Biochemist: The target is a putative PIN-family toxin component of a bacterial toxin-antitoxin system: MNIVLDTNVFISAVLWTGLPHEALKLIFASFQLVQSPETLVELENVLKRKKFQEILLKRNLDVGTIMKSLLMQCEVYTVSANTKRKMNTISIDDTDDLIFIGLALEAHAKYIVSGDEHLLKLKRTFDIDILTVQQFLGKSKS

The starting minibinder is: MTKEELEEKKAEIKLSSKRMLKSELGPEFFRLLESILRNLKSILSPEEYAEYKSFFFGAPGPEDLKEKFEEADRFLERIR

Here is the predicted structure of the unmutated complex.
Amino acid sequence: MNIVLDTNVFISAVLWTGLPHEALKLIFASFQLVQSPETLVELENVLKRKKFQEILLKRNLDVGTIMKSLLMQCEVYTVSANTKRKMNTISIDDTDDLIFIGLALEAHAKYIVSGDEHLLKLKRTFDIDILTVQQFLGKSKS
Amino acid sequence: MTKEELEEKKAEIKLSSKRMLKSELGPEFFRLLESILRNLKSILSPEEYAEYKSFFFGAPGPEDLKEKFEEADRFLERIR
């Protein structure tokens, strides 16, 4: 079963203990994390911001190493023109969030796990449930 | 698959992994990744493939990632 994480959930899961970290552990153990070129580019760009670069340096981590480890664990999907056409039917306040929906459609993901209010307002699109980290953990433990 | 073909694919995976450790993220990295995953799927059962990927759990530093590839390579050497 394929799972999409938004960028901020993934970064929180990697850098700190807490519910995002527990969700990432569960996904690696029991599900399949998926990515697209678009979500990978966003993740790399966010990690390269000065704020995160300072955190990574203090912890002796770097963007390239994190990305390489993730890529060895995930399955990568190219979002097709057909999927992009379907995405044109979605009304969302922040179009940058469409990359996660496009990935979820292409990969037939069951869940998108997000803290983003704009994604969460959709609750469900194209049979894909959009959940908080807490909601995801609650459904997967039963 | 012949034993010779299996060993050729294992050698290709190991070589590509070493190149990936040295490469920047970009077209070459993704080409190597695709080759590694394709070759792994061709020689590993689903259970063995999942075990190989499990070596890459966590958020590694650079030395940790190198060690994960070395551990994964040792696992691969034992595949028959």

How does it sit?

Structural biologist: It lies across the target helix bearing Lys68, Leu71 and Met72, covering it with leucines and phenylalanines, while two binder lysines pair with the target's Glu75. All structures and binding changes here are computed, not measured at the bench. Each mutant is compared with the best design so far, the template.

Biochemist: The binder's Leu21, in helix 1, hydrogen-bonds through its backbone to the target's Lys68. Does valine in its place enhance binding?

Structural biologist: No, predicted binding falls sharply, and no reliable pose emerges. Valine suits helices less well and may disturb that backbone.

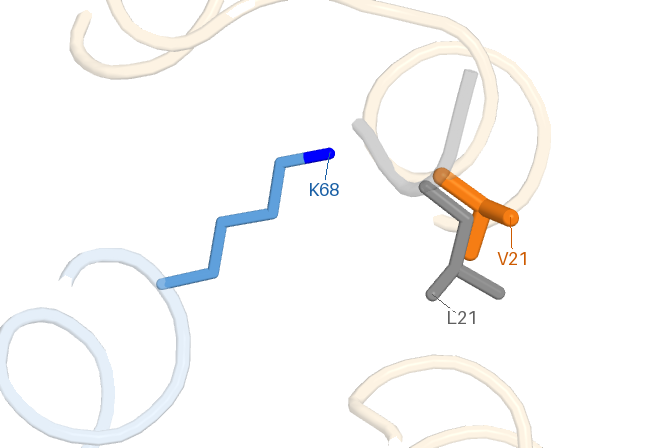
Valine in place of Leu21, overlaid on the template's pose near target Lys68, with old side chains gray, new ones orange and target residues blue. In every panel, a dashed line is a polar contact in that particular model; the text counts only contacts that most of the models share.

Biochemist: Methionine in place of Leu25, a loop residue resting on the target's Met67: keep or toss?

Structural biologist: Toss; modelled binding worsens. The pose becomes uncertain, so leucine's branched shape may matter as well as its hydrophobicity.

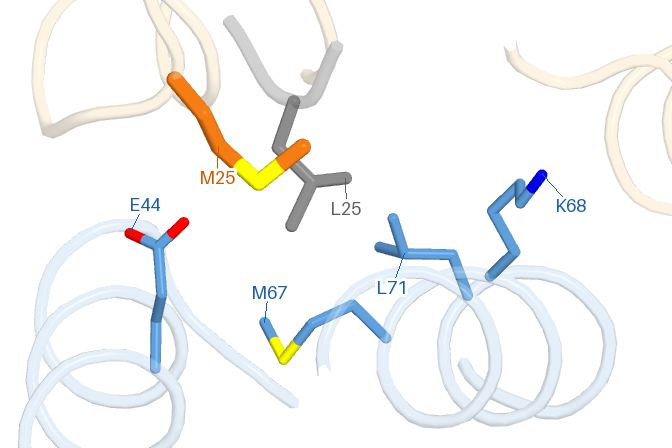
Methionine in place of Leu25, with target Glu44, Met67, Lys68 and Leu71.

Biochemist: Lys53, in helix 3, lies against the target's Gln73 and forms a salt bridge with Glu75. How does phenylalanine there change affinity?

Structural biologist: It is predicted to lower it greatly, leaving no dependable pose. A bulky nonpolar ring probably suits these polar neighbors poorly.

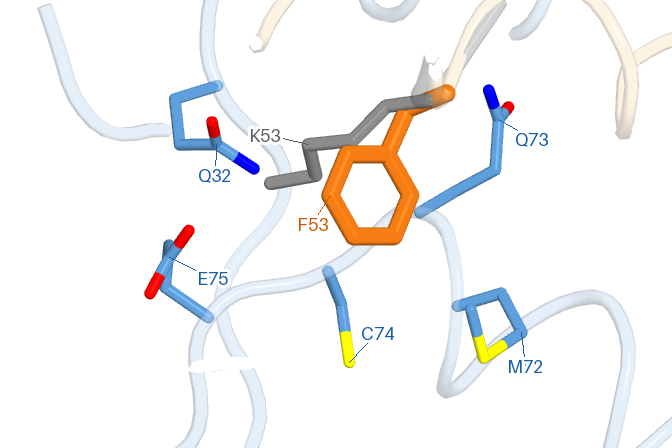
Phenylalanine in place of Lys53, overlaid on the template's pose near target Gln73 and Glu75.

Biochemist: Phe56 covers the target's Met72 and makes a backbone hydrogen bond with Ser69, while Leu65 meets the target's Thr65, Lys68 and Ser69. Do tyrosine in place of Phe56 and isoleucine in place of Leu65 enhance binding?

Structural biologist: No, computed binding is much weaker, with no settled pose. These conservative substitutions may upset a close fit, though either could be responsible.

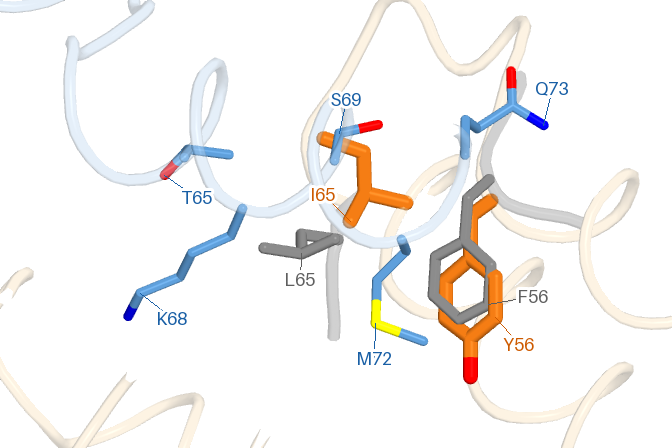
Tyrosine at 56 and isoleucine at 65, overlaid on the template's pose near target Thr65, Ser69 and Met72.

Biochemist: Keep or toss tyrosine in place of Leu25, beside the target's Met67, with methionine in place of Ile36, which grazes its Met72?

Structural biologist: Toss; predicted binding declines. The placement is unreliable. Position 25 may again prefer leucine, but the second substitution clouds that reading.

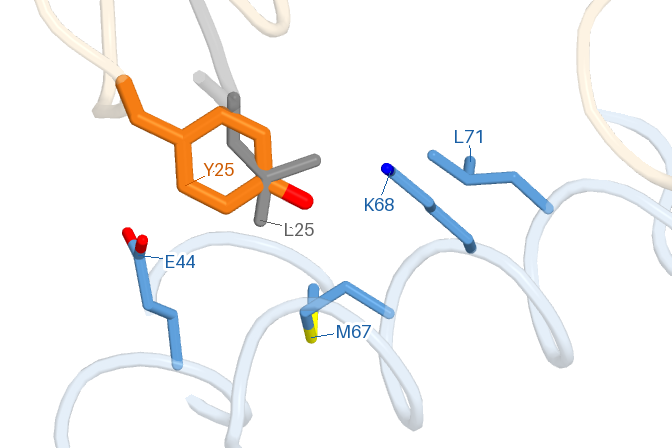
Tyrosine in place of Leu25, with target Glu44, Met67, Lys68 and Leu71.

Biochemist: Ala50 has no lasting contact, and Lys53 meets the target's Gln73 and Glu75. How do lysine in place of Ala50 and glutamine in place of Lys53 change affinity?

Structural biologist: They are expected to raise it, and this mutant becomes the template. Gln53 lies against the target's Gln73 and hydrogen-bonds to its backbone, while Lys50 brushes the target's Phe28 and Phe31. Binder Tyr52 gains contact with target Met72, and binder Met20 loses its bond to target Lys68. The new hydrogen bond may offset the lost salt bridge, but neither substitution can be credited alone.

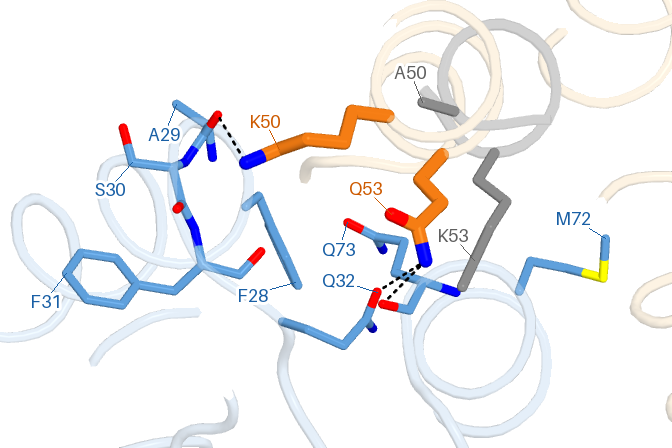
Lysine at 50 and glutamine at 53, with target Phe28, Phe31, Gln32 and Gln73.

Biochemist: Does tyrosine in place of that Lys50, lightly touching the target's Phe28 and Phe31, enhance binding?

Structural biologist: No, it greatly reduces modelled binding. There is no trustworthy pose. Despite the aromatic neighbors, a rigid ring may not fit where flexible lysine does.

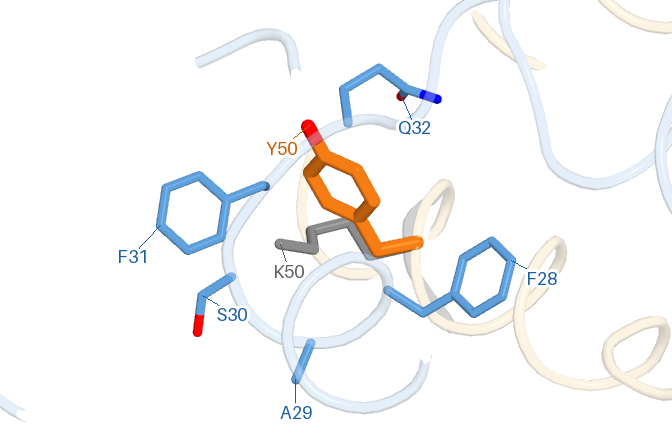
Tyrosine in place of Lys50, with target Phe28 through Gln32.

Biochemist: Glu51 makes no consistent contact, and Pro62 skims the target's Asn60 and Thr65. Alanine in place of Glu51 with isoleucine in place of Pro62: keep or toss?

Structural biologist: Toss; predicted binding is far worse, and the pose is unresolved. Such sparse contacts don't explain it, though proline may help start helix 4.

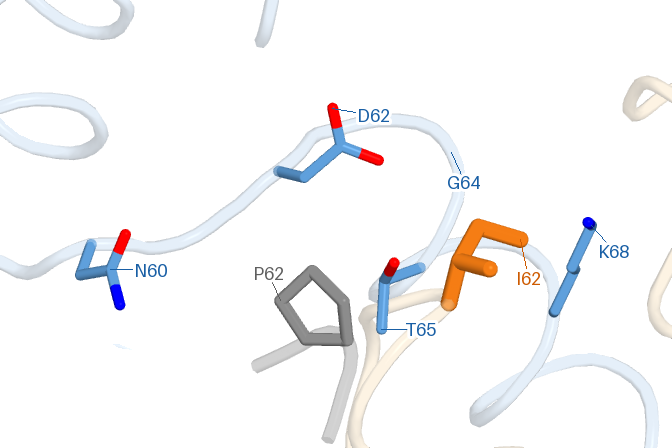
Isoleucine in place of Pro62, overlaid on the template's pose near target Asn60 and Thr65.

Biochemist: Gly61 just reaches the target's Asn60, Leu61 and Thr65, and Phe69 rests on its Met72. How do glutamine in place of Gly61 and valine in place of Phe69 change affinity?

Structural biologist: They lower predicted affinity. Gln61 only brushes the target's Arg59 and Leu61, and Val69 has no steady partner. Uncovering Met72 is a plausible cause, though not an isolated one.

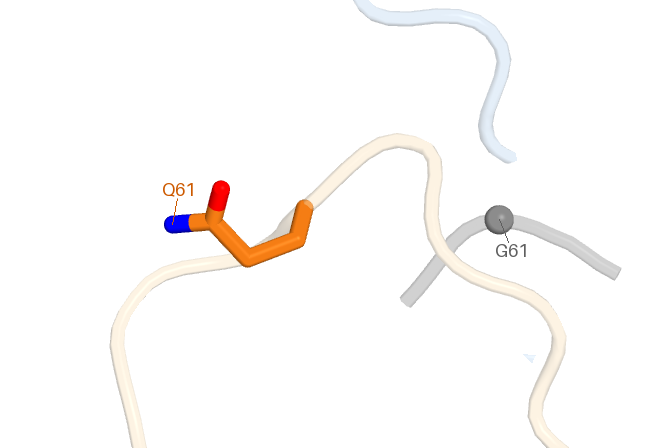
Glutamine in place of Gly61, with the template overlaid on the new pose and no target residue close enough to draw.

Biochemist: Lys41 pairs with the target's Glu75, and Ala59 sits against its Leu61. Do glutamate in place of Lys41 and leucine in place of Ala59 enhance binding?

Structural biologist: No, computed binding drops steeply, without a credible pose. Glutamate would probably repel Glu75, and leucine might also crowd the loop.

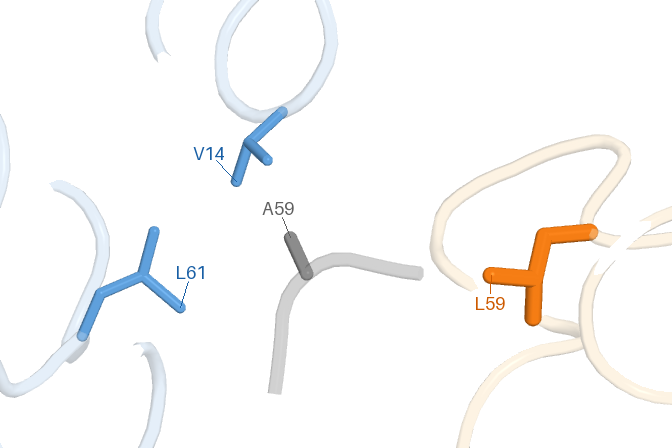
Leucine in place of Ala59, overlaid on the template's pose near target Val14 and Leu61.

Biochemist: Methionine in place of Leu37, which sits in helix 2 and hardly reaches the target's Cys74 and Glu75: keep or toss?

Structural biologist: Keep; predicted binding improves, giving a new template. Met37 settles against the target's Met72, and binder Met20 regains its backbone bond to target Lys68. The longer, flexible chain probably reaches surface that leucine missed.

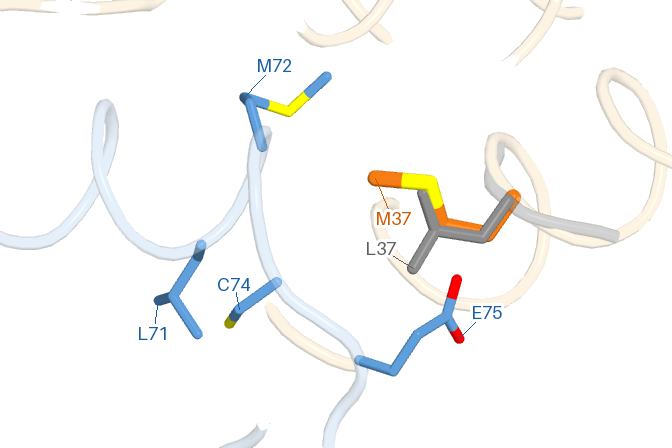
Methionine in place of Leu37, with target Leu71, Met72, Cys74 and Glu75.

Biochemist: Leu25 touches the target's Met67. Phe56 now covers its Met72 and Gln73, with backbone bonds to Ser69 and Gln73. How do arginine in place of Leu25 and tryptophan in place of Phe56 change affinity?

Structural biologist: Expected affinity falls a long way. The binder adopts a different pose, with Arg25 forming a salt bridge to the target's Glu44 and Trp56 holding no stable contact. One ion pair apparently cannot replace the lost packing.

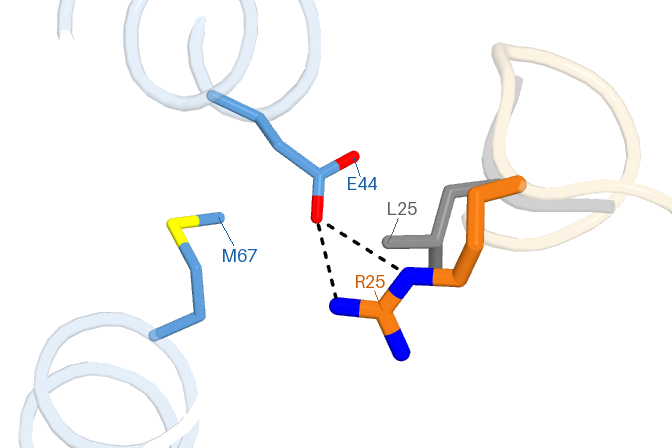
Arginine in place of Leu25 near target Glu44 and Met67, with the template overlaid on the new pose.

Biochemist: In this template, the loop residue Phe57 lies on the target's His21, Leu24 and Lys25. Does histidine in its place enhance binding?

Structural biologist: No, it reduces predicted binding. His57 instead meets the target's Phe28 and hydrogen-bonds to Gln73, which perhaps fails to repay the loss of a larger hydrophobic ring.

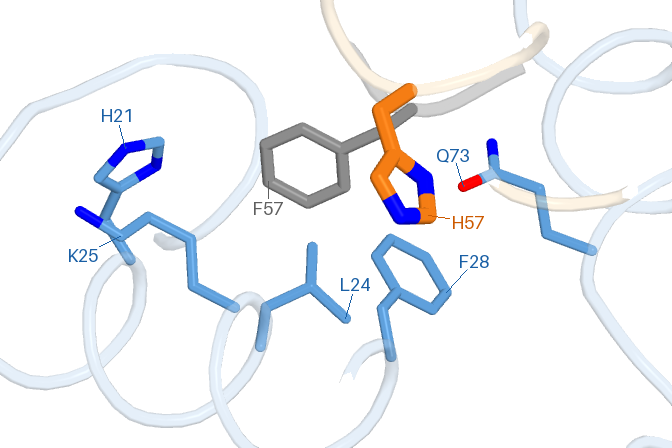
Histidine in place of Phe57, with target His21, Leu24, Lys25, Phe28 and Gln73.

Biochemist: Ser54 touches the target's Phe28, and Leu65 its Thr65, Lys68 and Ser69. Keep or toss isoleucine in place of Ser54 with tyrosine in place of Leu65?

Structural biologist: Toss; modelled binding worsens greatly. No convincing pose remains. Both side chains grow, so either might crowd the interface.

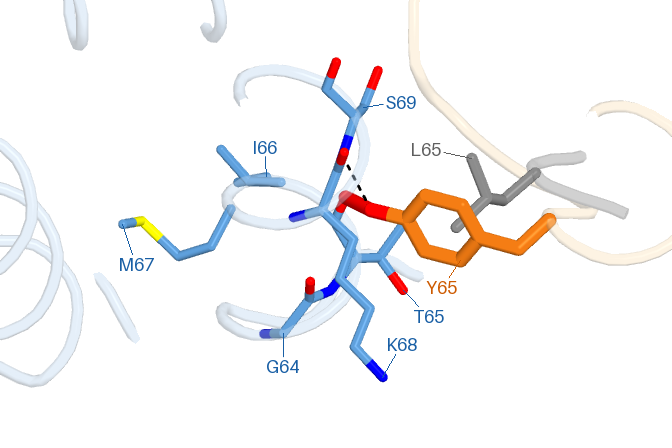
Tyrosine in place of Leu65, with target Gly64 through Ser69.

Biochemist: How does threonine in place of Gly61, the loop residue skimming the target's Asn60, Leu61 and Thr65, change affinity?

Structural biologist: It raises computed affinity, so the template now carries it. Thr61 nestles against the target's Asn60, where a small polar side chain plausibly fills space that glycine left empty.

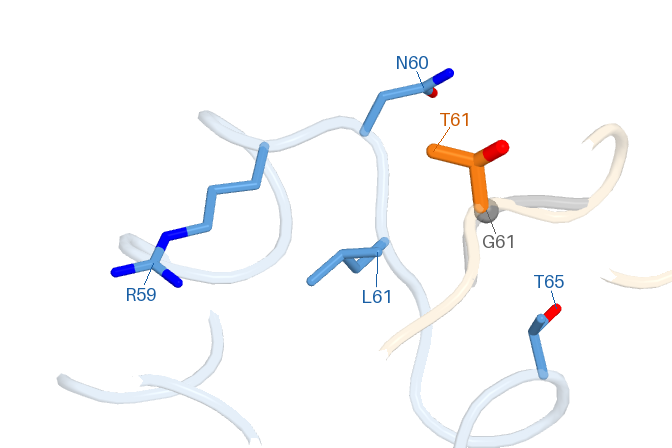
Threonine in place of Gly61, with target Arg59, Asn60, Leu61 and Thr65.

Biochemist: Pro60 rests on the target's Thr65 and Ser69, and Thr61 on its Asn60. Do lysine in place of Pro60 and valine in place of Thr61 enhance binding?

Structural biologist: No, predicted binding weakens severely, and the pose is doubtful. Valine resembles threonine without its hydroxyl, so that group may matter, or the positive charge at 60 may be unwelcome.

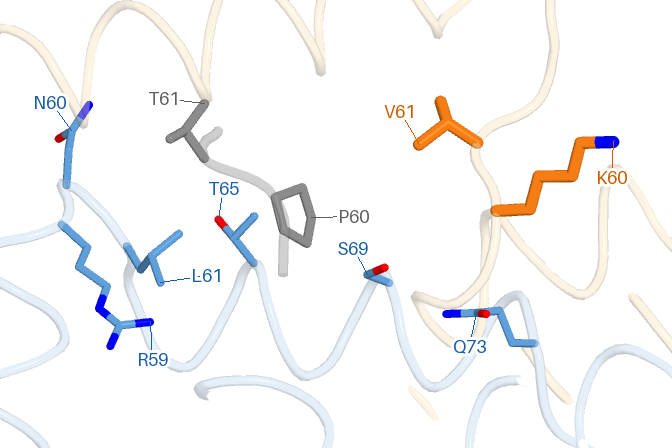
Lysine at 60 and valine at 61, overlaid on the template's pose near target Asn60, Thr65 and Ser69.

Biochemist: Asparagine in place of Met37, now on the target's Met72, with glutamate in place of Pro60, on its Thr65 and Ser69: keep or toss?

Structural biologist: Keep; expected binding improves, and this becomes the template. Asn37 lies against the target's Glu75 and Val76, hydrogen-bonding to the Val76 backbone, while Glu60 only grazes the target's Asp62, Thr65 and Ile66. Binder Phe30 gains target Glu44, and binder Leu33 gains target Met72 and Val76. The binder loses hydrogen bonds from Tyr49 and Lys50, plus Tyr52's packing. Helix 2 may be better seated against the target's strand, but the two substitutions' contributions can't be separated.

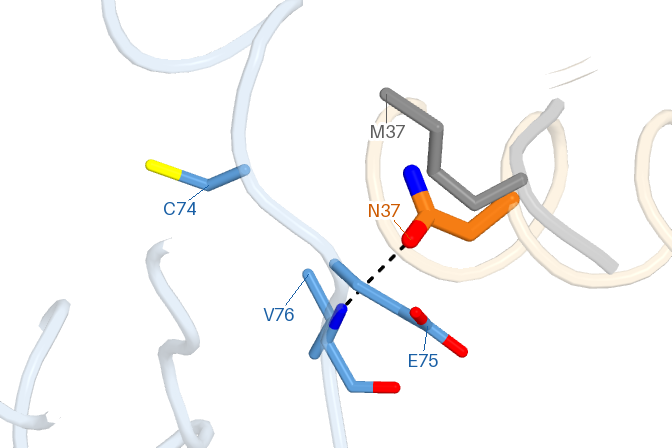
Asparagine in place of Met37 near target Cys74, Glu75 and Val76, with the previous template overlaid on the new pose.

Biochemist: How does asparagine in place of Leu65, in helix 4 against the target's Thr65, Lys68 and Ser69, change affinity?

Structural biologist: It lowers predicted affinity substantially. Asn65 hydrogen-bonds to the backbone of target Thr65 but gives up leucine's packing. Binder Tyr52 regains target Met72, while binder Glu34 loses target Val76. With the isoleucine and tyrosine mutants, this suggests that both leucine's shape and its hydrophobicity count.

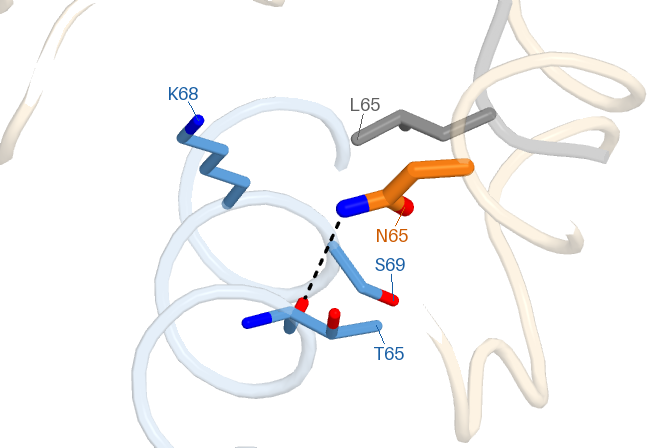
Asparagine in place of Leu65, with target Thr65, Lys68 and Ser69.

Biochemist: Which design comes out best overall?

Structural biologist: The one carrying Asn37, Lys50, Gln53, Glu60 and Thr61. Its modelled interface is confident, and its predicted binding is far better than at the start. Its sequence is: MTKEELEEKKAEIKLSSKRMLKSELGPEFFRLLESINRNLKSILSPEEYKEYQSFFFGAETPEDLKEKFEEADRFLERIR

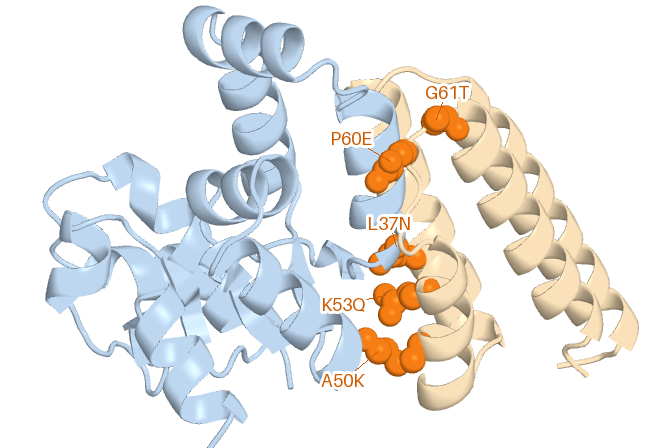
The final complex, with the target pale blue, the binder pale orange and side chains that differ from the start as orange spheres.

Biochemist: What does this target want from a binder?

Structural biologist: The predictions favor hydrophobic cover over its Met67, Lys68, Leu71 and Met72 and their neighbors, supplied by the binder's Leu25, Phe29, Leu33, Ile36, Phe56, Leu65 and Phe69. The backbone at binder positions 20, 21 and 23 holds the target's Lys68.

Around that patch they favor polar partners: Lys41 for the target's Glu75, Asn37 for its Val76 backbone, Gln53 for its Gln32 and Gln73, and Lys50 for its Phe31 backbone, with a small threonine at binder position 61.

They argue against aromatic rings at binder positions 50 and 53 and against replacing Leu21, Leu25, Phe57 or Leu65. Changing Phe56, shrinking Phe69 and reversing the charge at 41 also look risky, though those appear only in double mutants. Where packing is traded for a polar bond, the central patch seems much less forgiving than the rim.